The starting design was a 113-residue nanobody, modelled with its CDR2 and CDR3 loops against a nuclear transport factor 2 family protein from Bacteroidota.

Target sequence: MKKMAVVAFMLCCLCSFAQKDVKGDLKTVSNIMSAQSLAWNNGDLRGFMSFYWNSDSLKFIGSKGITYGWQKTLDNYIKGYPDKAAMGILKFTILSSEQLSKTSIYIIGKWELDKEKPVGGHFTLLWKKIDNKWVIIADHTS

Starting nanobody: DVQLVESGGGLVQPGGSLRLSCAASESIFSDNTMAWYRQGPGEQRELVAVIFSSGSTYYADSVKGRFTISRDNAKNMVYLLMSNLRPEDTAVYYCNRIDYTPWGQGTQVTVSS

Predicted structure:
């Protein structure tokens, strides 16, 4: 009874701890994505971009190919969405979230822009924890 | 990188007000989006309010119109003014950079008659 009770307690603690860590990081990334959509919906493209890896190595893949770097990606957003009418109202739907490691999370989702001609598509995001900060290092948006 | 220190919590009656303070290191605070979170007994930590480095603010629906987040960039401080407090606002409140994993100790807010 004592030995079985100790084993059961340790297994329960390990399960609770592991589950808590994964849900905590996935929740953090979900909160960031909510903040990103709020920034977009207030016309704040720089705020939206603040959660992307601020590096020349950032990868953004869209319909016209791959863009390397945080600044070039921001410049493309500014060019493609010059005002609030062009930006519309953004809604994210997370379709899948998976923690690949302590420092990497893979998100599959759907985006919609509510505007005069509604548009939408899908995306994948690779998140990395760099210097204790979760940032998007690769974004493939259709 | 060092610390987040929350303060200003306490016991307050329903309908009351409190102002929470958060001191953050410059590396956590400078040009970053800051947020307040809360965690009630047996609950998950939830986002309450967000303030961008630009000063733009956003709130969870449950606190909209009652809570105000603000920042003092010169002092690396974030504040949460809570008005018209309700028993369901009882929680440990944490501040953090929205994309940062280490947490401070938090500050307890208890709303009870």
């Amino acid at each position: 009874m004592k030995k079985m009770a100790v084993v059961a307690f340790m297994l329960c603690c390990l399960c609770s701890f592991a589950q808590k860590d994964v849900k905590g990081d996935l929740k953090t990334v979900s909160n960031i994505m909510s903040a990103q959509s709020l920034a977009w919906n207030n016309g704040d493209l720089r705020g939206f971009m603040s959660f992307y890896w601020n590096s020349d190595s950032l990868k953004f893949i869209g319909s016209k190919g791959i863009t390397y770097g945080w600044q070039k990606t921001l410049d493309n957003y500014i060019k493609g969405y010059p005002d609030k009418a062009a930006m519309g109202i953004l809604k994210f739907t997370i379709l899948s979230s998976e923690q690949l490691s302590k420092t990497s999370i893979y998100i599959i989702g759907k985006w919609e822009l509510d505007k005069e001609k509604p548009v939408g598509g899908h995306f994948t995001l690779l998140w990395k924890k760099i210097d204790n900060k979760w940032v998007i290092i690769a974004d493939h948006t259709s | 990188d060092v610390q987040l220190v929350e303060s200003g919590g306490g016991l307050v009656q329903p309908g009351g007000s409190l102002r929470l303070s958060c001191a953050a290191s410059e590396s956590i605070f400078s040009d970053n989006t800051m947020a307040w979170y809360r965690q009630g007994p047996g609950e998950q930590r939830e986002l309450v309010a967000v303030i961008f480095s630009s000063g733009s603010t956003y709130y969870a629906d449950s606190v909209k119109g009652r809570f105000t987040i603000s920042r003092d960039n010169a002092k690396n401080m974030v504040y949460l003014l809570m008005s018209n407090l309700r028993p369901e606002d009882t929680a440990v409140y944490y501040c953090n950079r929205i994309d940062y994993t280490p947490w401070g100790q938090g500050t307890q807010v208890t709303v009870s008659s």

Residues are numbered sequentially along each chain, not by an antibody scheme. In CDR2, Phe52 lay on the target's Ala35, Ala39 and Gly47, and Tyr58 on its Leu38 and Asn42. The binder's Thr33 and Ile98 met the target's Phe51, while Asp99 and Thr101 in CDR3 formed backbone-to-backbone hydrogen bonds with the target's Trp134 and Asn132, respectively. All structures and outcomes here were computed, and none was measured.

The first step paired Ile28Thr with Tyr58His, and the prediction was an improvement on the starting design. Position 28, in CDR1, had no lasting contact before or after. His58 kept the tyrosine's partners, added the target's Ala39 and Asp44, and hydrogen-bonded to Asn42 and Asp44. A compact polar ring may have suited this polar edge, though neither substitution was tested alone. Both were carried forward.

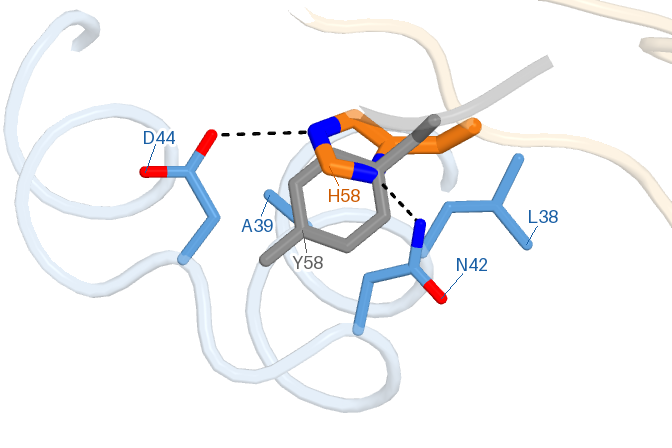
Tyr58His, with the old side chain in gray, the new one in orange, and the target's Leu38, Ala39, Asn42 and Asp44 in blue. Only one of the repeated predictions is pictured each time, with dashes for its possible hydrogen bonds; the text goes by what most predictions agree on, which may be fewer bonds.

Under Arg97Ala, predicted affinity went down from the best design so far. In that design, this CDR3 arginine donated a hydrogen bond to the backbone of the target's Asn132. Alanine's methyl group could not, which probably explains the drop, and the arginine stayed.

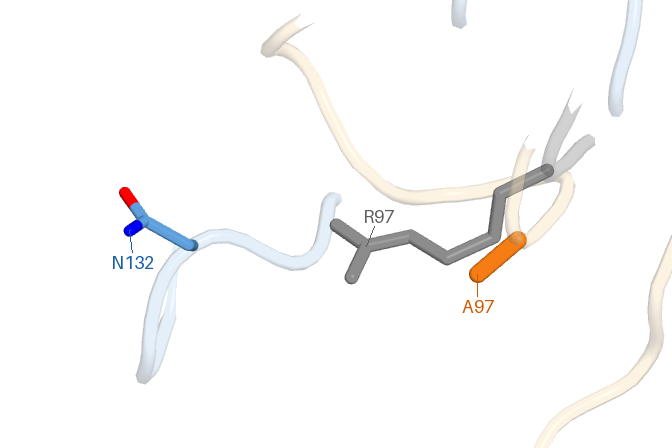
Arg97Ala beside the target's Asn132.

Phe52Asn, Ser56Asn and Thr57Ser, all in CDR2, were worth a look, because together they impaired modelled binding. Phe52 had covered the target's Ala39, Gly47 and Phe51, whereas Asn52 only grazed Asp44. Position 56 lost its hydrogen bond to Asp44, position 57 its faint contact with Asn42, and the binder's Thr33 came off Phe51. Lost aromatic packing was one plausible cause, and the set was dropped.

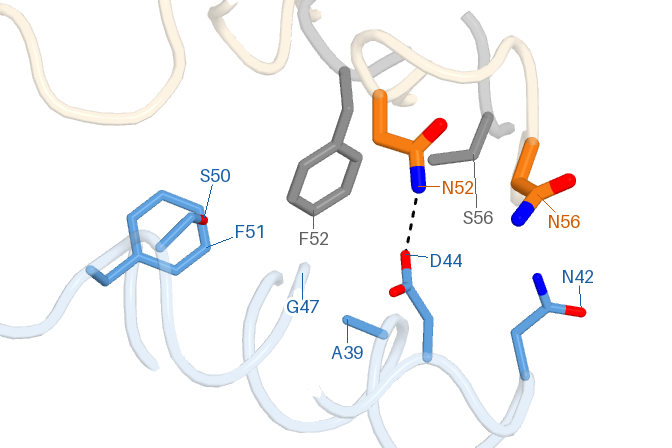
Phe52Asn and Ser56Asn near the target's Ala39, Asn42, Asp44, Gly47 and Phe51.

What Thr101Ile did, basically, was reduce predicted binding. In the best design so far, Thr101 sat against the target's Gly24 and hydrogen-bonded to Asp25. Isoleucine kept the packing but had no hydroxyl for the bond, a likely reason for the loss. Threonine remained.

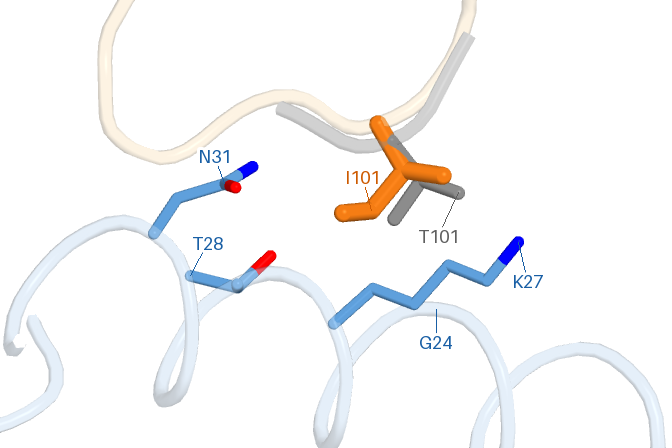
Thr101Ile near the target's Gly24, Lys27, Thr28 and Asn31, with the old binder laid onto the new pose.

Next came Pro102Ile, computed to be an improvement on the best design so far. The proline, at the end of CDR3, had no consistent partner at this stage, while isoleucine reached the target's Phe17. A branched hydrocarbon against an aromatic ring presumably added useful hydrophobic contact. The substitution was kept.

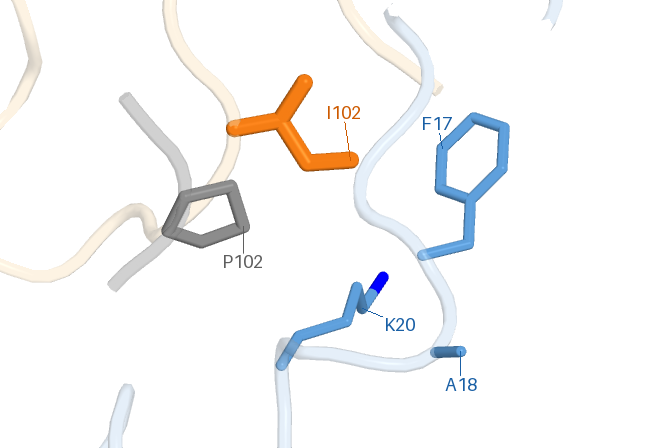
Pro102Ile with the target's Phe17, Ala18 and Lys20.

Under Asp99Phe, expected affinity fell. The aspartate had only brushed the target's Thr28, Asn132 and Lys133, and the ring settled against Phe51 and Lys133. The binder's Tyr37 and Tyr100 gained contacts too, but its Phe52 left the target's Ala35 and its Ile98 left Asn31. The extra bulk may have disturbed the surrounding fit, and it was not retained.

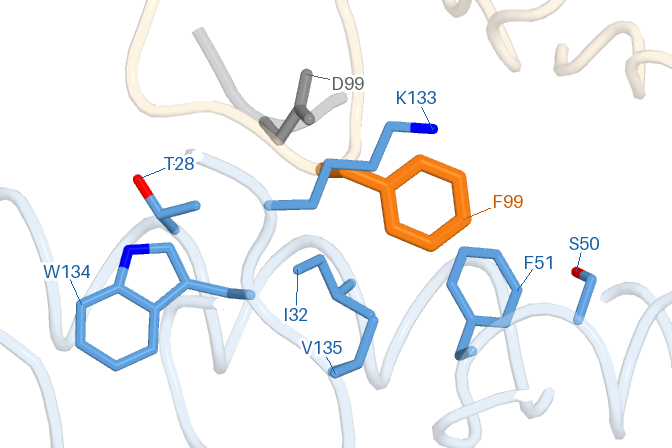
Asp99Phe among the target's Thr28, Ile32, Phe51, Lys133 and Trp134.

Tyr59Trp with Asp99Glu deserved a look, because the pair weakened predicted binding. Trp59, in CDR2, merely skimmed the target's Leu38 and Asn42. The longer Glu99 reached the target's Ile32, but the binder's Ile98 lost that same partner, and its Tyr37 came away from the target's Asn31. That seemed a poor trade, and both substitutions were set aside.

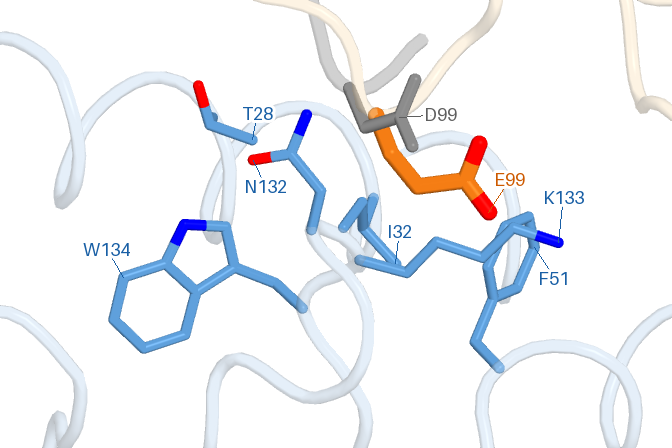
Asp99Glu near the target's Thr28, Ile32, Asn132 and Lys133.

What His58Phe and Thr101Ser did was sharply reduce modelled binding. The pose shifted, and Phe58, unable to make histidine's hydrogen bonds, lay along the target's helix at Asn31, Ser34, Ala35 and Leu38. The binder's framework residue Leu47 lost its place on that helix, and position 101 moved from the target's Gly24 to Asp131. The missing polar bonds may have let the binder slide. Neither substitution was kept.

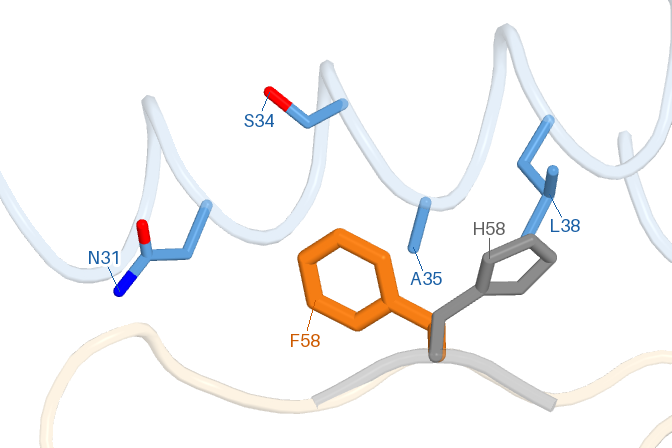
His58Phe against the target's Asn31, Ser34, Ala35 and Leu38, with the old binder laid onto the new pose.

The next step combined Ser56Tyr, Arg97Ala and Ile102Pro, and the prediction was an advance on the best design so far. Position 56 traded a hydrogen bond with the target's Asp44 for ring packing on Leu38 and Asn42, and the restored Pro102 met the target's Asn132. The pose shifted: the binder's Tyr37 and Leu47 gave up helix contacts, while its Phe52 gained Leu38 and its Asp99 gained Ile32 and Phe51.

Arg97 had already lost its hydrogen bond before this step, which may be why alanine was now tolerated. All three went forward, and none can be credited alone.

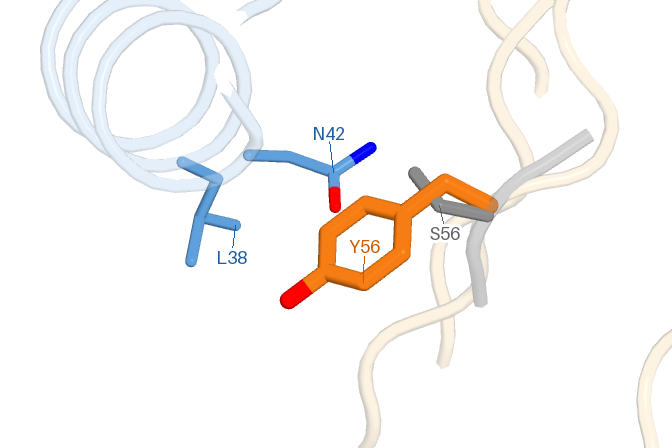
Ser56Tyr with the target's Leu38 and Asn42, the old binder laid onto the new pose.

Under Asp99Leu, predicted affinity dropped steeply. Asp99 now rested on the target's Ile32, Phe51 and Lys133 and paired its backbone with Trp134. Leucine is similar in shape but uncharged, so perhaps a negative charge near the lysine mattered. The variant could not be placed reliably, leaving that idea unconfirmed, and it was discarded.

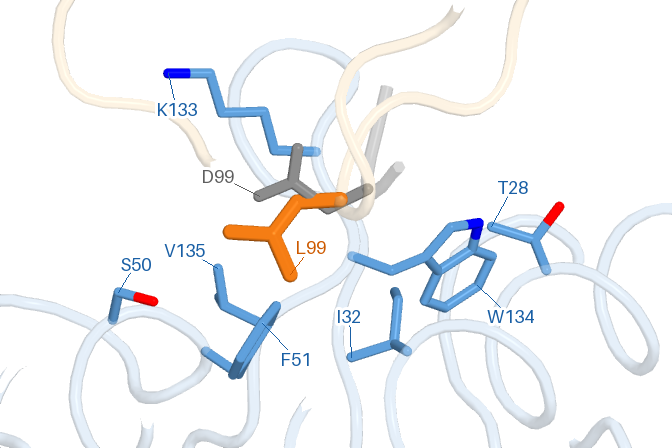
Asp99Leu among the target's Ile32, Phe51, Lys133 and Trp134.

Tyr56Phe, Tyr100Trp and Thr101Leu merited a look, because they severely impaired computed binding. Each removed a hydroxyl, and two added bulk where CDR3 fitted against the target's Lys129 and Asn132 through Trp134. No trustworthy pose emerged to show which mattered, and the design stayed as it was.

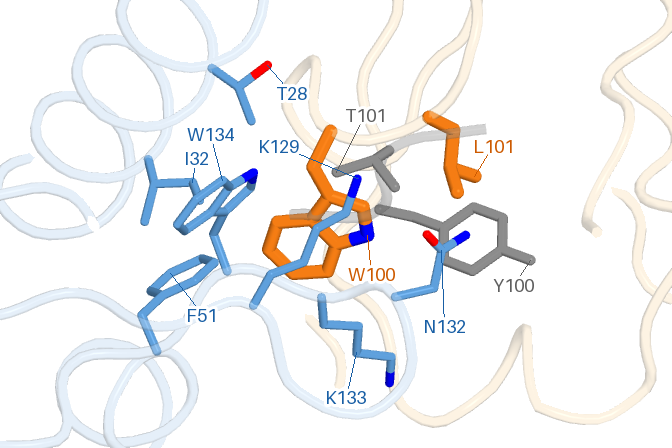
Thr101Leu and Tyr100Trp near the target's Lys129, Asn132, Lys133 and Trp134.

What Thr101Tyr did, on its own, was greatly reduce expected binding. Threonine had nestled against the target's Lys129 and Trp134 and bonded to the backbone of Asn132 through both its main chain and its side chain. Tyrosine carries its hydroxyl much farther out and probably could not fit, though the variant's placement was uncertain. Threonine was retained.

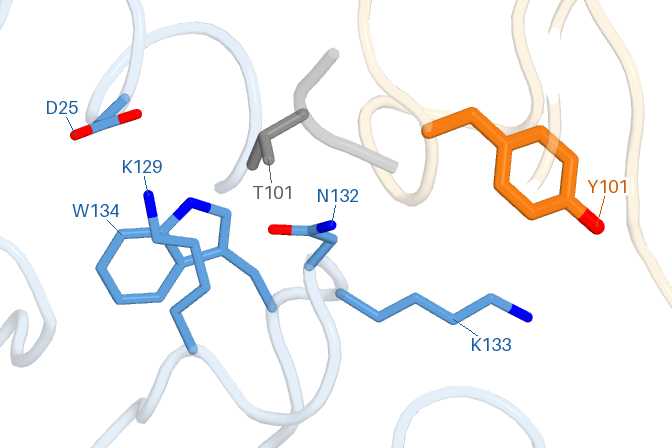
Thr101Tyr near the target's Lys129, Asn132 and Trp134, with the variant laid onto the earlier design's pose.

For His58Ile with Tyr100Ala, the prediction was a large regression from the best design so far. His58 by now touched only the target's Leu38, while Tyr100 lay across its Asn132 and Lys133. Removing both rings may have cost too much packing, but there was no dependable pose to check. The pair was dropped.

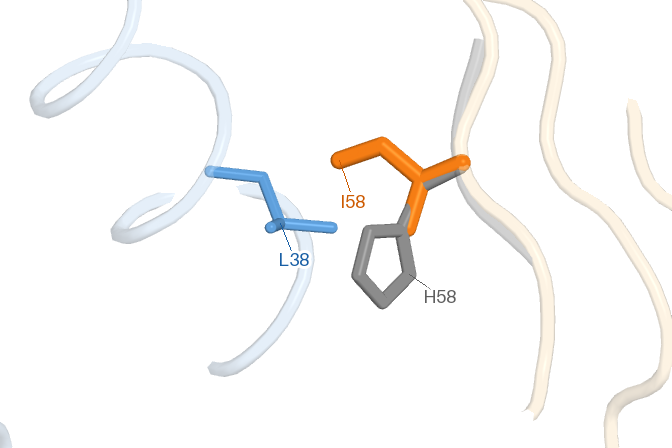
His58Ile beside the target's Leu38, with the variant laid onto the earlier design's pose.

Under Tyr56Gln, Ile98Arg and Thr101Ser, modelled affinity went far down, and the nanobody sat differently. Ile98 had lain on the target's Asn31 and Phe51, but the arginine landed by its Ser50, Asn54 and Trp70, near the like charge of Arg46. Gln56 hydrogen-bonded to the target's Asn42, while Ser101 lost the bonds to Asn132. A charge at a hydrophobic contact plausibly contributed, and none of the three was kept.

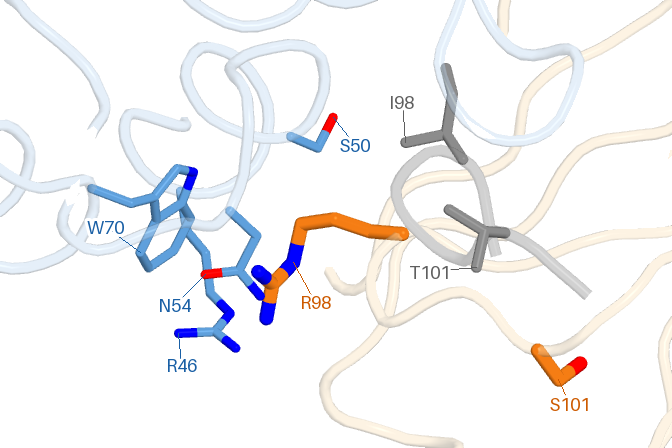
Ile98Arg and Thr101Ser with the target's Arg46, Ser50, Asn54 and Trp70, the old binder laid onto the new pose.

Asp99Val was worth a look, because it badly impaired predicted binding. Valine kept all the aspartate's partners, including the backbone bond to the target's Trp134. Elsewhere, the binder's Phe52 gained the target's Phe51 and its Thr101 lost Lys129. These small changes did not explain so large a fall, although valine, like leucine, removed the charge. Aspartate stayed.

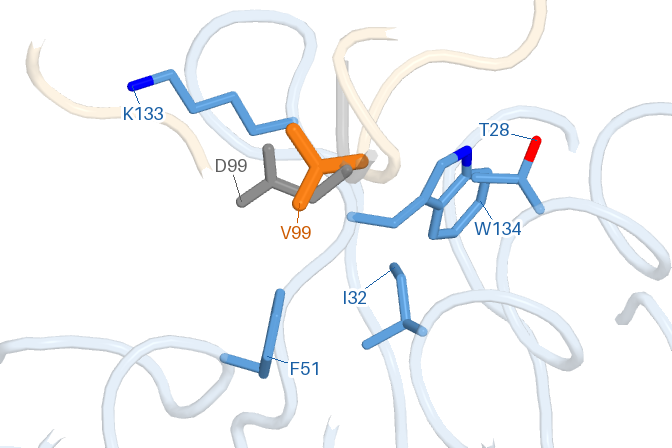
Asp99Val among the target's Ile32, Phe51, Lys133 and Trp134.

What Tyr56Asn did, basically, was cut computed binding heavily. The tyrosine had spanned the target's Leu38 and Asn42, whereas the short amide scarcely reached Asp44, and the pose shifted. This suggested that the broad ring helped seat CDR2, and tyrosine remained.

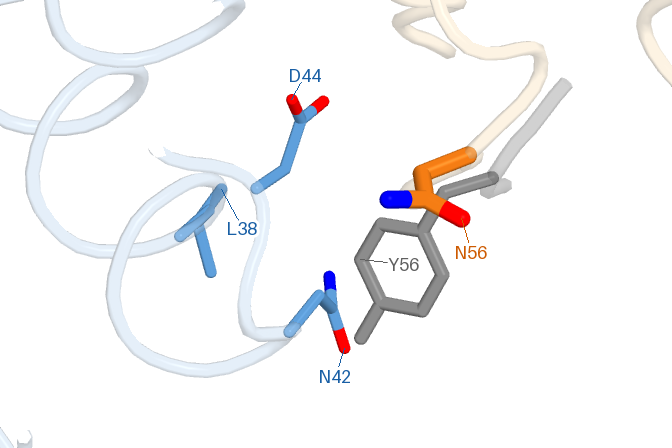
Tyr56Asn near the target's Leu38, Asn42 and Asp44.

Then came Ser54Lys in CDR2, predicted to improve on the best design so far. Serine had made only glancing contact with the target's Asp44, but the long, positive lysine lay against it and formed a salt bridge. The binder's Tyr56 also gained packing on Ala39 and Asp44 and a hydrogen bond to the latter. Pairing the charges likely steadied the loop, and the substitution was kept.

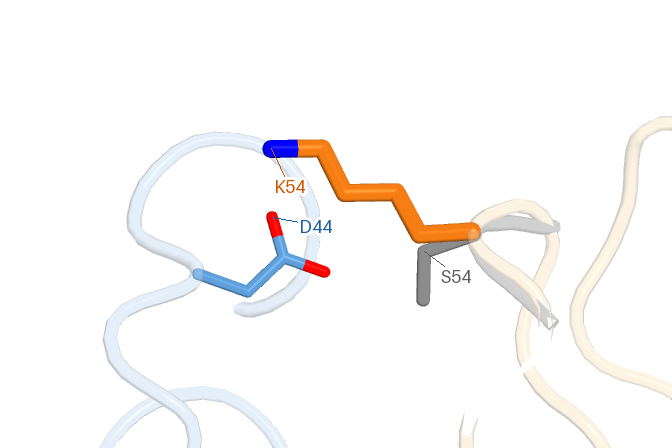
Ser54Lys beside the target's Asp44.

That gave the best design overall, with a confidently modelled interface and far better predicted binding than the start. It carried Ile28Thr, Ser54Lys, Ser56Tyr, Tyr58His and Arg97Ala.

Final nanobody: DVQLVESGGGLVQPGGSLRLSCAASESTFSDNTMAWYRQGPGEQRELVAVIFSKGYTHYADSVKGRFTISRDNAKNMVYLLMSNLRPEDTAVYYCNAIDYTPWGQGTQVTVSS

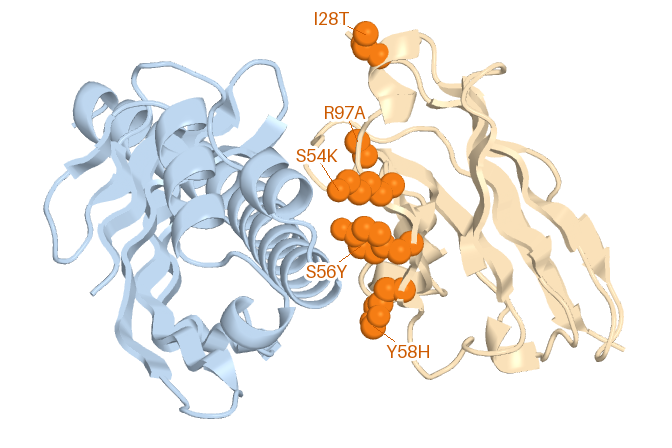
The whole final complex, with the target in pale blue, the binder in pale orange, and side chains that differ from the start as orange spheres.

So what did this target want from a binder? The predictions favored a grip by two loops. In CDR2, they favored aromatic rings at 52 and 56, lying along the target's helix from Ala35 to Asn42, and a positive side chain at 54 facing its Asp44. Histidine suited 58, though it was only ever changed alongside other positions.

In CDR3, they favored a hydrophobic residue at 98 against the target's Phe51, then aspartate at 99, tyrosine at 100 and threonine at 101, with the loop's backbone paired to the target's Asn132 and Trp134. The evidence was firmest at 99 and 101, where substitutions were tested singly. The things to avoid were hydrophobic replacements for Asp99, larger side chains at 101, and small polar residues in place of the CDR2 rings.